Mutating a nanobody against the FMN reductase NtaB

The target was NtaB, an NADH-dependent FMN reductase from Alphaproteobacteria. The modelled site spanned helices, strands and loops, and mixed hydrophobic side chains with charged ones.

The target sequence, possibly one domain of the protein: MKTVTPGPGSERSYRDALGRFATGVTVVTTAGPDGPMAITANSFSSLSLDPPLVLWAPAKSSRRYQLFCDTPRFAIHVLADDQLPVALHFARTGHDFAPMDWEVGPDGLPLLRHFAARFDCTRHDVHDGGDHAIVVGRVNDVTIGDADPLVFANGEYGRFSLGL

The starting nanobody: EVQLVESGGGLVQPGRSLTLSCAASGFTSGINAMGWYRQAPGKQRELVAAISRALTNYADSVKGRFTISRDNAKNSIYLQMNSLRPEDTALYYCAAFDIIAQAGYWGQGTQVTVSS

Folding the sequences together gives this model.
């Protein structure tokens, strides 16, 4: 058992501790002034059932940060377990949707056609979160896909397994 | 800062093999996935293969011919390209991703040319 104080020299240990909490992997999309925009993140969480609220956290170091804080509409796509390539793609570039199977939804919202689940949101609030913001979305519609989610745990990408 | 350096490109005849290498250096402790992309002249950049510790994925056009692998001790990934075709001619880029920081990194690329 190991105890560390977060800071310079302990960044790996802190990231290891964060990795003990398994997450999905998401791609968040919105309409930008120059076309559709997307960003890969694993910071998704449920927040409220009534009203139906979720949250995620864009990084302030991202060139896409301000757009995602200011946008009135966004979609959060929980990626399927075969979509690691999609996660890597939108980490690299936010604007290249050409290789993706996608459509324009209500209010111009860019929507991917493949996912484990999709949360179509109106921005509810934005809070400061240090080197990220906390963006709260009110869920207008949810679409549930057939695929199991891509999982991030222990610093690794994996698949969900029900069995033992 | 993460730096990615590709190597191993070259001119080869159809049907032959090449191995590409990509070495990551700098602050690499946050990298959780890496991959290979390619860009042919006049085309958009496309993912070829992606790897994390537990998962690999391939573009349909390269399944069965290309194999991605990683060496964690050297912070490196490799792309073994077998049965090369003229359509595989492209500039091949290494990429890495830190999902927590939401940061992507990109190499300069290595040219692969498949022609008689």
């Amino acid at each position: 058992m190991k105890t560390v104080t977060p800071g310079p020299g302990s960044e790996r240990s802190y990231r290891d501790a964060l990795g003990r909490f398994a997450t999905g992997v998401t791609v968040v999309t919105t309409a930008g002034p120059d076309g559709p925009m997307a960003i890969t993140a694993n910071s998704f969480s449920s927040l409220s059932l009534d009203p139906p609220l979720v949250l995620w956290a864009p990084a302030k170091s991202s060139r896409r940060y301000q757009l995602f804080c200011d946008t009135p509409r966004f979609a959060i796509h929980v990626l399927a377990d075969d979509q690691l390539p999609v996660a890597l793609h939108f980490a690299r570039t936010g604007h290249d949707f050409a290789p993706m199977d996608w459509e324009v939804g209500p209010d111009g919202l860019p929507l991917l056609r493949h996912f484990a689940a999709r949360f179509d949101c109106t921005r509810h609030d934005v809070h400061d979160g240090g080197d990220h913001a906390i963006v709260v979305g009110r869920v207008n519609d949810v679409t549930i896909g057939d695929a199991d989610p891509l999982v991030f745990a222990n610093g690794e990408y994996g698949r969900f397994s029900l069995g033992l | 800062e993460v730096q990615l350096v590709e190597s191993g490109g070259g001119l080869v005849q159809p049907g032959r093999s090449l191995t590409l290498s990509c070495a990551a250096s700098g602050f690499t402790s946050g990298i959780n996935a890496m991959g290979w992309y390619r860009q042919a002249p006049g085309k958009q950049r496309e993912l070829v293969a992606a790897i994390s510790r537990a998962l690999t994925n391939y573009a349909d056009s390269v399944k069965g011919r290309f194999t991605i692998s990683r060496d964690n001790a050297k912070n490196s990934i490799y792309l073994q390209m077998n049965s090369l075709r003229p359509e595989d001619t492209a500039l091949y880029y290494c990429a890495a991703f830190d999902i927590i920081a939401q940061a992507g990194y990109w190499g300069q690329g290595t040219q692969v040319t498949v022609s008689s």

All structures and binding outcomes here were predicted by computer, and none was measured. Each trial mutated the running best and was compared with it. Residues are numbered sequentially along each chain, not by an antibody scheme.

The first trial made I100R in the binder's CDR3. The starting design could not be placed reliably on the target, so Ile100 had no contacts to assess. The mutation was predicted to be advantageous and was kept. Arg100 lay against target Leu18 and hydrogen-bonded to its backbone, while its own backbone bonded to target His132. A long side chain with a hydrogen-donating tip may have helped anchor the loop.

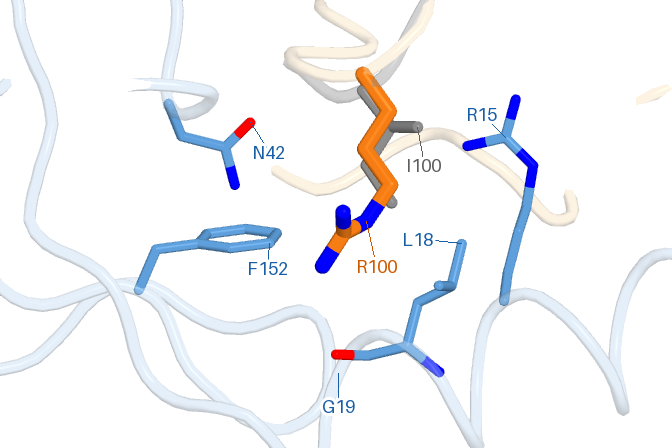
I100R beside target Arg15, Leu18 and Phe152, with the old side chain gray, the new one orange and target residues blue. Only one of the repeated predictions is pictured each time, with dashes for its possible hydrogen bonds; some don't hold up in repeat predictions, and the text doesn't count them.

Next came R53Q in CDR2, where Arg53 formed a salt bridge with target Glu156. Predicted binding was about the same, and the running best kept arginine. Gln53 gave up the salt bridge but preserved the packing and a backbone hydrogen bond with that glutamate, suggesting that the charge was dispensable.

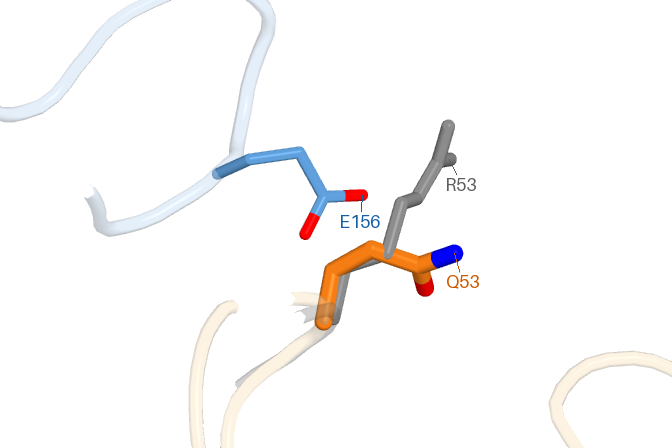
R53Q beside target Glu156.

The third trial was A54S/F97M. Ala54 in CDR2 had no stable partner, while Phe97 in CDR3 touched target Thr40, Leu88, Ala91 and Tyr157. By the model, this design was far more likely to bind, and it became the running best. Ser54 hydrogen-bonded to the backbone of target Tyr157, and Met97 settled against target Ala87, Leu88 and Ala91. The binder's framework Tyr37 also shifted its packing from target Arg92 to Leu88 and His89. The added hydroxyl, the flexible methionine or both may have improved the fit.

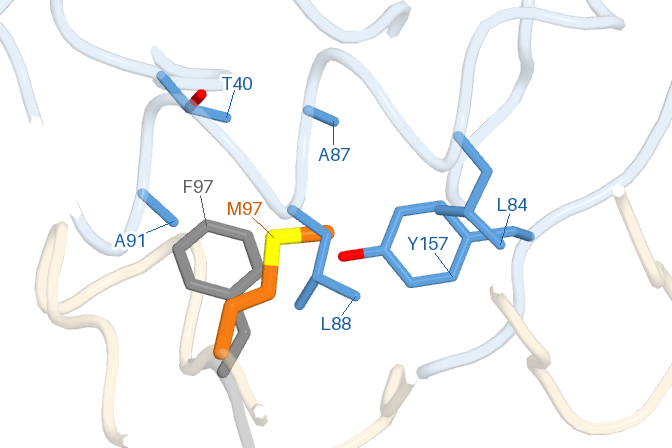
F97M among target Thr40, Ala87, Leu88, Ala91 and Tyr157.

R100F/Q102E then changed two CDR3 residues. Arg100 rested on target Leu18, while Gln102 touched target Ile39, Ala41, Pro58 and Ala59 and hydrogen-bonded to the target backbone at Ala57 and Ala59. The pair was predicted to be damaging and was dropped. Phe100 touched target Arg15, Leu18 and Phe152, but Glu102 lost target Ile39, Ala41 and the bond to Ala57. Glutamate lacks glutamine's amide donor, a plausible cause, although neither mutation was tested alone.

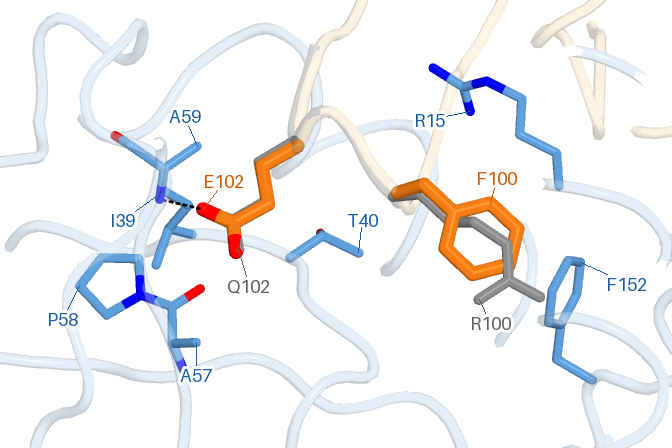
R100F/Q102E with target Arg15, Ile39, Ala57, Pro58, Ala59 and Phe152.

In CDR2, N57Q lengthened a residue that touched target Pro85. The model found the result more likely to bind, so it was carried forward. Gln57 kept that contact, added target Asp82 and hydrogen-bonded to the target backbone at Asp81, Gln83 and Leu84. One extra methylene probably brought the amide within reach of this stretch.

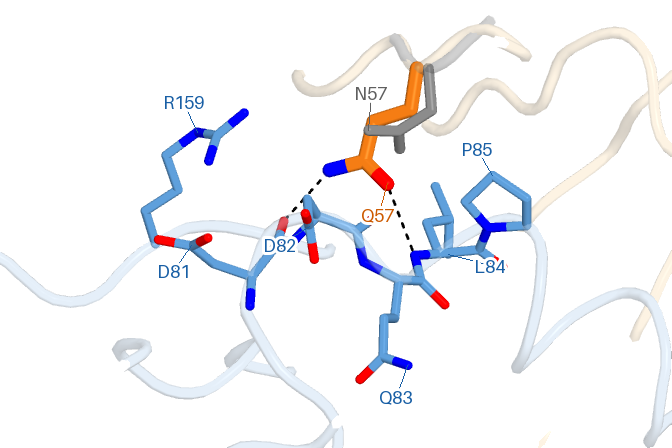
N57Q beside target Asp81, Asp82, Gln83, Leu84 and Pro85.

The sixth trial was S29F/M97E. Ser29 in CDR1 only grazed target Arg12, and Met97 lay against target Ala87, Leu88, Ala91 and Tyr157. This design was less likely to bind, by the model, and was set aside. Phe29 leaned on target Arg12 and Arg15. Glu97 lost target Ala87 and hydrogen-bonded to target Tyr157, while binder Asn32 lost its own bond to that tyrosine. Placing a charge in a hydrophobic patch may have been costly.

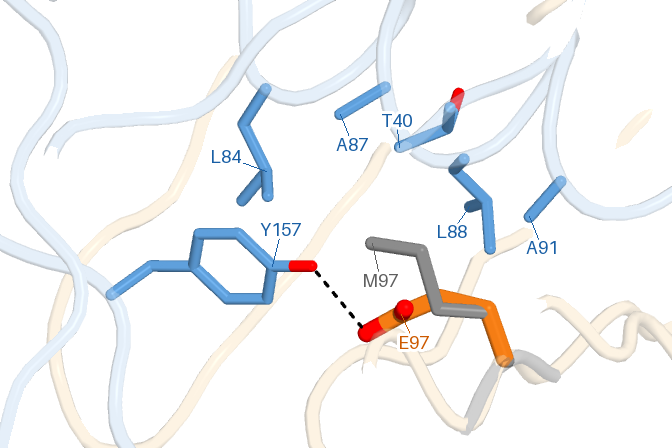
M97E among target Ala87, Leu88, Ala91 and Tyr157.

S29F was then tried alone, again replacing the serine near target Arg12. It was predicted to be tolerated, without gain, and was not kept. Phe29 touched target Glu11, Arg12 and Arg15, charged neighbours that probably offered a ring little net benefit. This pointed to M97E as the harmful part of the previous pair.

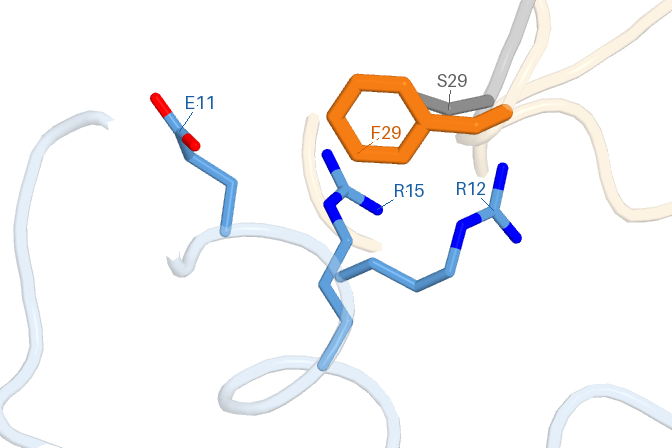
S29F beside target Glu11, Arg12 and Arg15.

D98T replaced the CDR3 aspartate that formed a salt bridge with target Arg15. The prediction was strongly damaging, and Asp98 stayed. Thr98 found no lasting partner, and binder Asn32 lost its hydrogen bond to target Tyr157. Unlike the salt bridge from binder Arg53, this one appeared to matter.

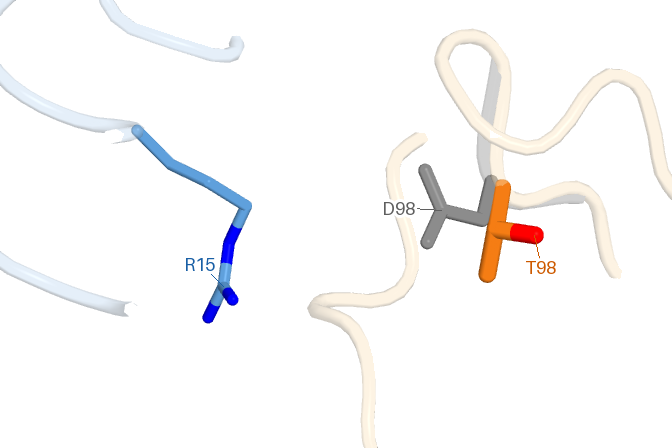
D98T beside target Arg15.

The ninth trial, A101K, altered a CDR3 alanine that brushed target Arg15, Ala59 and Ser61. The model rated it about as likely to bind, leaving the running best unchanged. Lys101 sat near the like charge of target Arg15, but a flexible lysine may have been able to limit the repulsion.

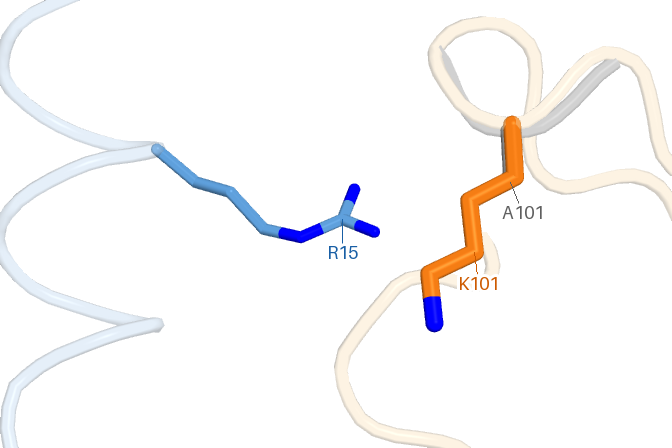
A101K beside target Arg15.

R53K/M97T revisited the arginine paired with target Glu156 and the methionine on target Ala87, Leu88, Ala91 and Tyr157. Binding became far less likely, by the model, and both mutations were discarded. Lys53 lost the salt bridge, and Thr97 reached only target Leu88 and Ala91. Since losing that bridge had been tolerated earlier, the short, branched threonine was the likelier cause, though it was not isolated.

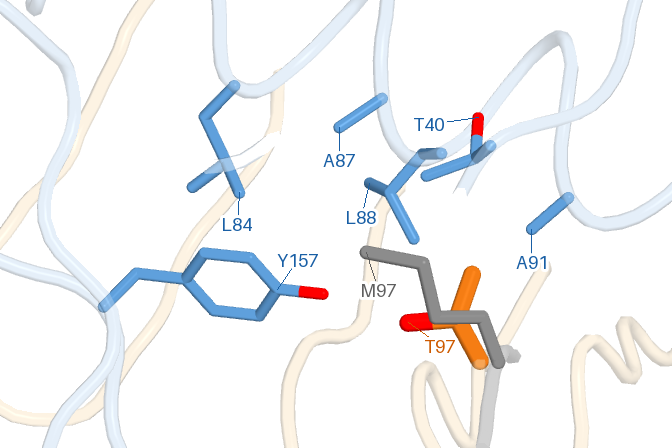
M97T among target Ala87, Leu88, Ala91 and Tyr157.

D98N/G104A followed in CDR3, where Asp98 paired with target Arg15 and Gly104 shared a backbone hydrogen bond with target Ala91. The combination was predicted to be damaging and was not adopted. Ala104 touched target Ala91 and Arg92, while Asn98 had no steady partner. This agreed with a need for negative charge at binder position 98, but the alanine's share remained unknown.

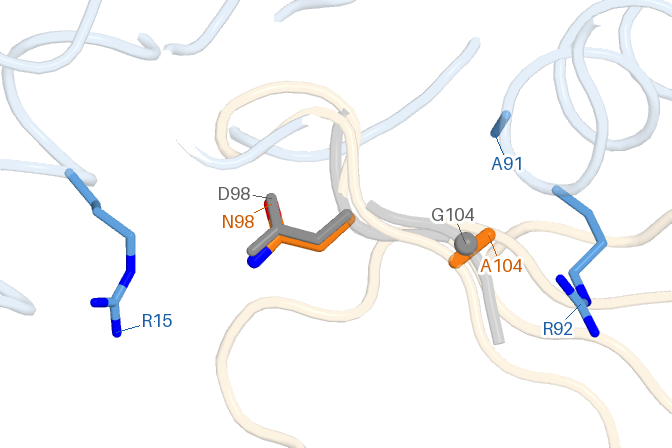
D98N/G104A with target Arg15, Ala91 and Arg92.

The twelfth trial was A50Y/A103V. Ala50 in CDR2 sat against target Leu84 and Pro85, and Ala103 in CDR3 lightly touched target Ala91. The model judged the design far less likely to bind, so both alanines remained. Tyr50 kept target Leu84 but exchanged Pro85 for Tyr157, while Val103 still made little contact. Binder Asn32, Tyr37 and Gln44 each lost some packing, so the added bulk may have displaced the nanobody.

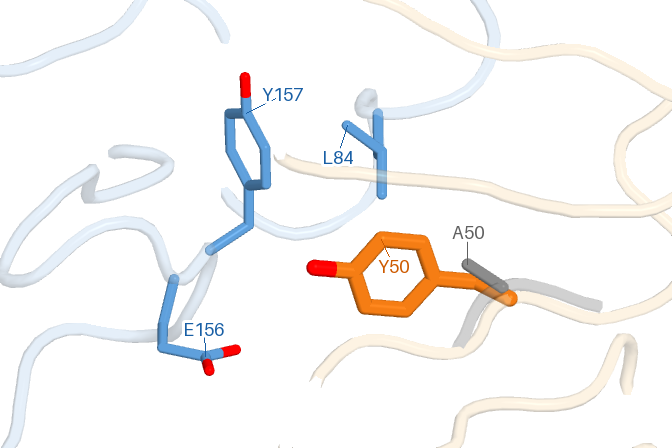
A50Y near target Leu84, Glu156 and Tyr157, with the old binder laid onto the new pose.

I99F changed a CDR3 isoleucine nestled among target Val25, Thr40, Ala41, Asn42 and Phe152. It was predicted to be severely damaging and was rejected. Phe99 touched the same residues, but binder Asn32 and Arg100 lost hydrogen bonds, and binder Gln102 lost contact with target Ile39. The larger ring probably fitted only at its neighbours' expense.

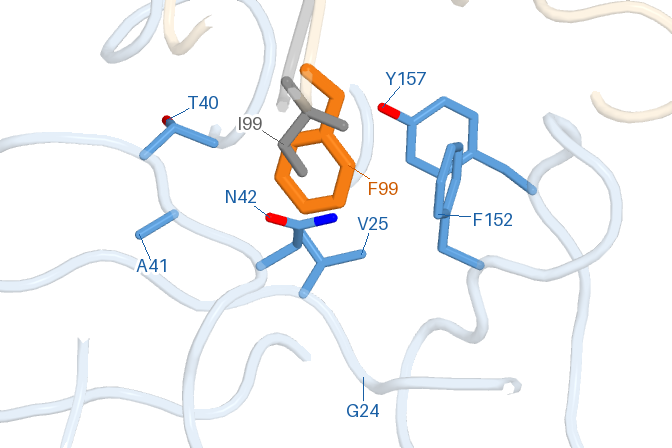
I99F among target Val25, Thr40, Ala41, Asn42 and Phe152.

In CDR1, N32D replaced an asparagine that touched target Phe152 and Tyr157 and hydrogen-bonded to the tyrosine. The mutation was predicted to be advantageous and joined the running best. Asp32 kept the same contacts, and binder Ser54 gained a hydrogen bond to target Glu156. A carboxylate may accept the tyrosine's hydrogen bond better than an amide, although the contacts alone did not establish this.

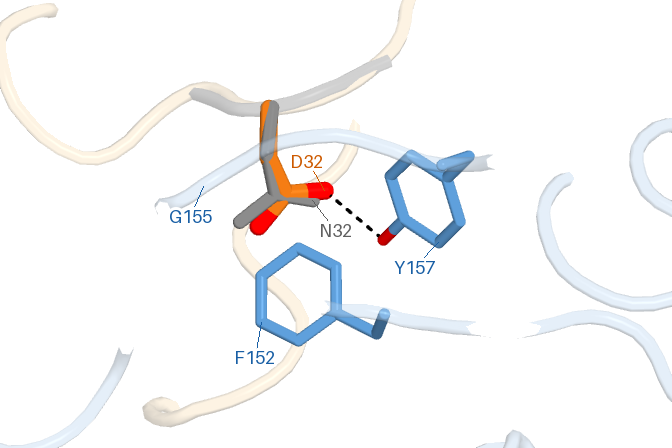
N32D beside target Phe152, Gly155 and Tyr157.

I99Q returned to the isoleucine among target Val25, Thr40, Ala41, Asn42 and Phe152. This design was far less likely to bind, by the model, and Ile99 was retained. Gln99 touched target Val25, Asn42 and Tyr157 but lost the rest, and binder Asp32 lost its bond to that tyrosine. A polar amide apparently suited this largely hydrophobic pocket poorly.

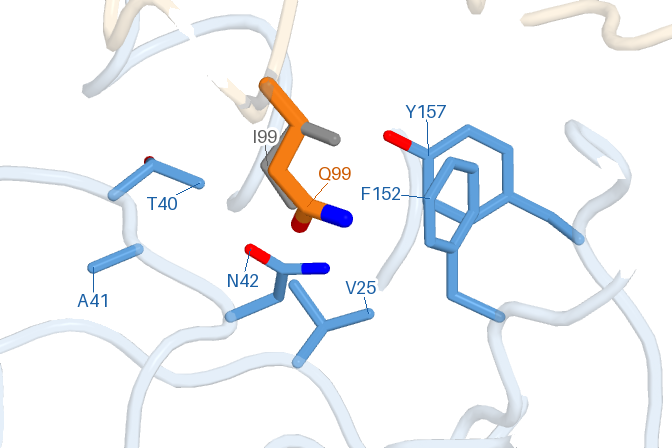
I99Q among target Val25, Thr40, Ala41, Asn42, Phe152 and Tyr157.

M97L exchanged the methionine on target Ala87, Leu88 and Ala91 for another hydrophobic residue. It was predicted to be damaging, and methionine stayed. Leu97 had the same partners, though binder Ser54 lost its bond to target Glu156. The local contacts did not explain the result, but branched leucine may have adapted less well to the surface.

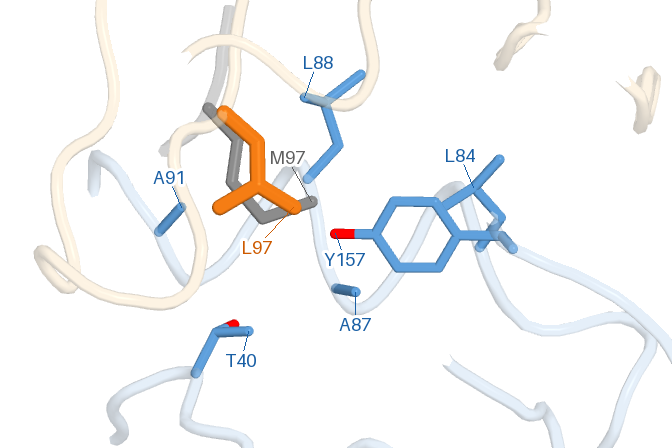
M97L among target Ala87, Leu88, Ala91 and Tyr157.

The overall best design carried N32D/A54S/N57Q/F97M/I100R. By the model, it was far more likely to bind than the start, and its interface was predicted with confidence.

Its sequence: EVQLVESGGGLVQPGRSLTLSCAASGFTSGIDAMGWYRQAPGKQRELVAAISRSLTQYADSVKGRFTISRDNAKNSIYLQMNSLRPEDTALYYCAAMDIRAQAGYWGQGTQVTVSS

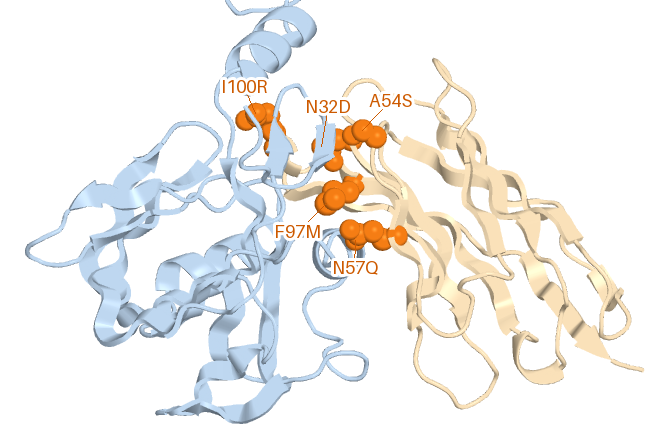
The final complex, with the target pale blue, the binder pale orange and side chains that differ from the start as orange spheres.

The predictions favored a binder whose CDR3 carried much of the interface: acidic Asp98 facing target Arg15, aliphatic Ile99 in the pocket by target Val25 and Phe152, and flexible, hydrophobic Met97 on the target helix around Leu88. They also favored polar side chains reaching the target backbone, namely Arg100 and Gln57 and, on the less certain evidence of paired mutations, Ser54 and Gln102. Binder Asp32 was the preferred partner for target Tyr157.

Mutations at binder positions 29, 53 and 101 made little predicted difference when tried alone. The predictions argued against removing the charge at 98, placing an aromatic or polar residue at 99, and using a charged or branched one at 97. More tentatively, they disfavored added bulk at 50 and 103 together, and an aromatic residue at 100 combined with an acid at 102.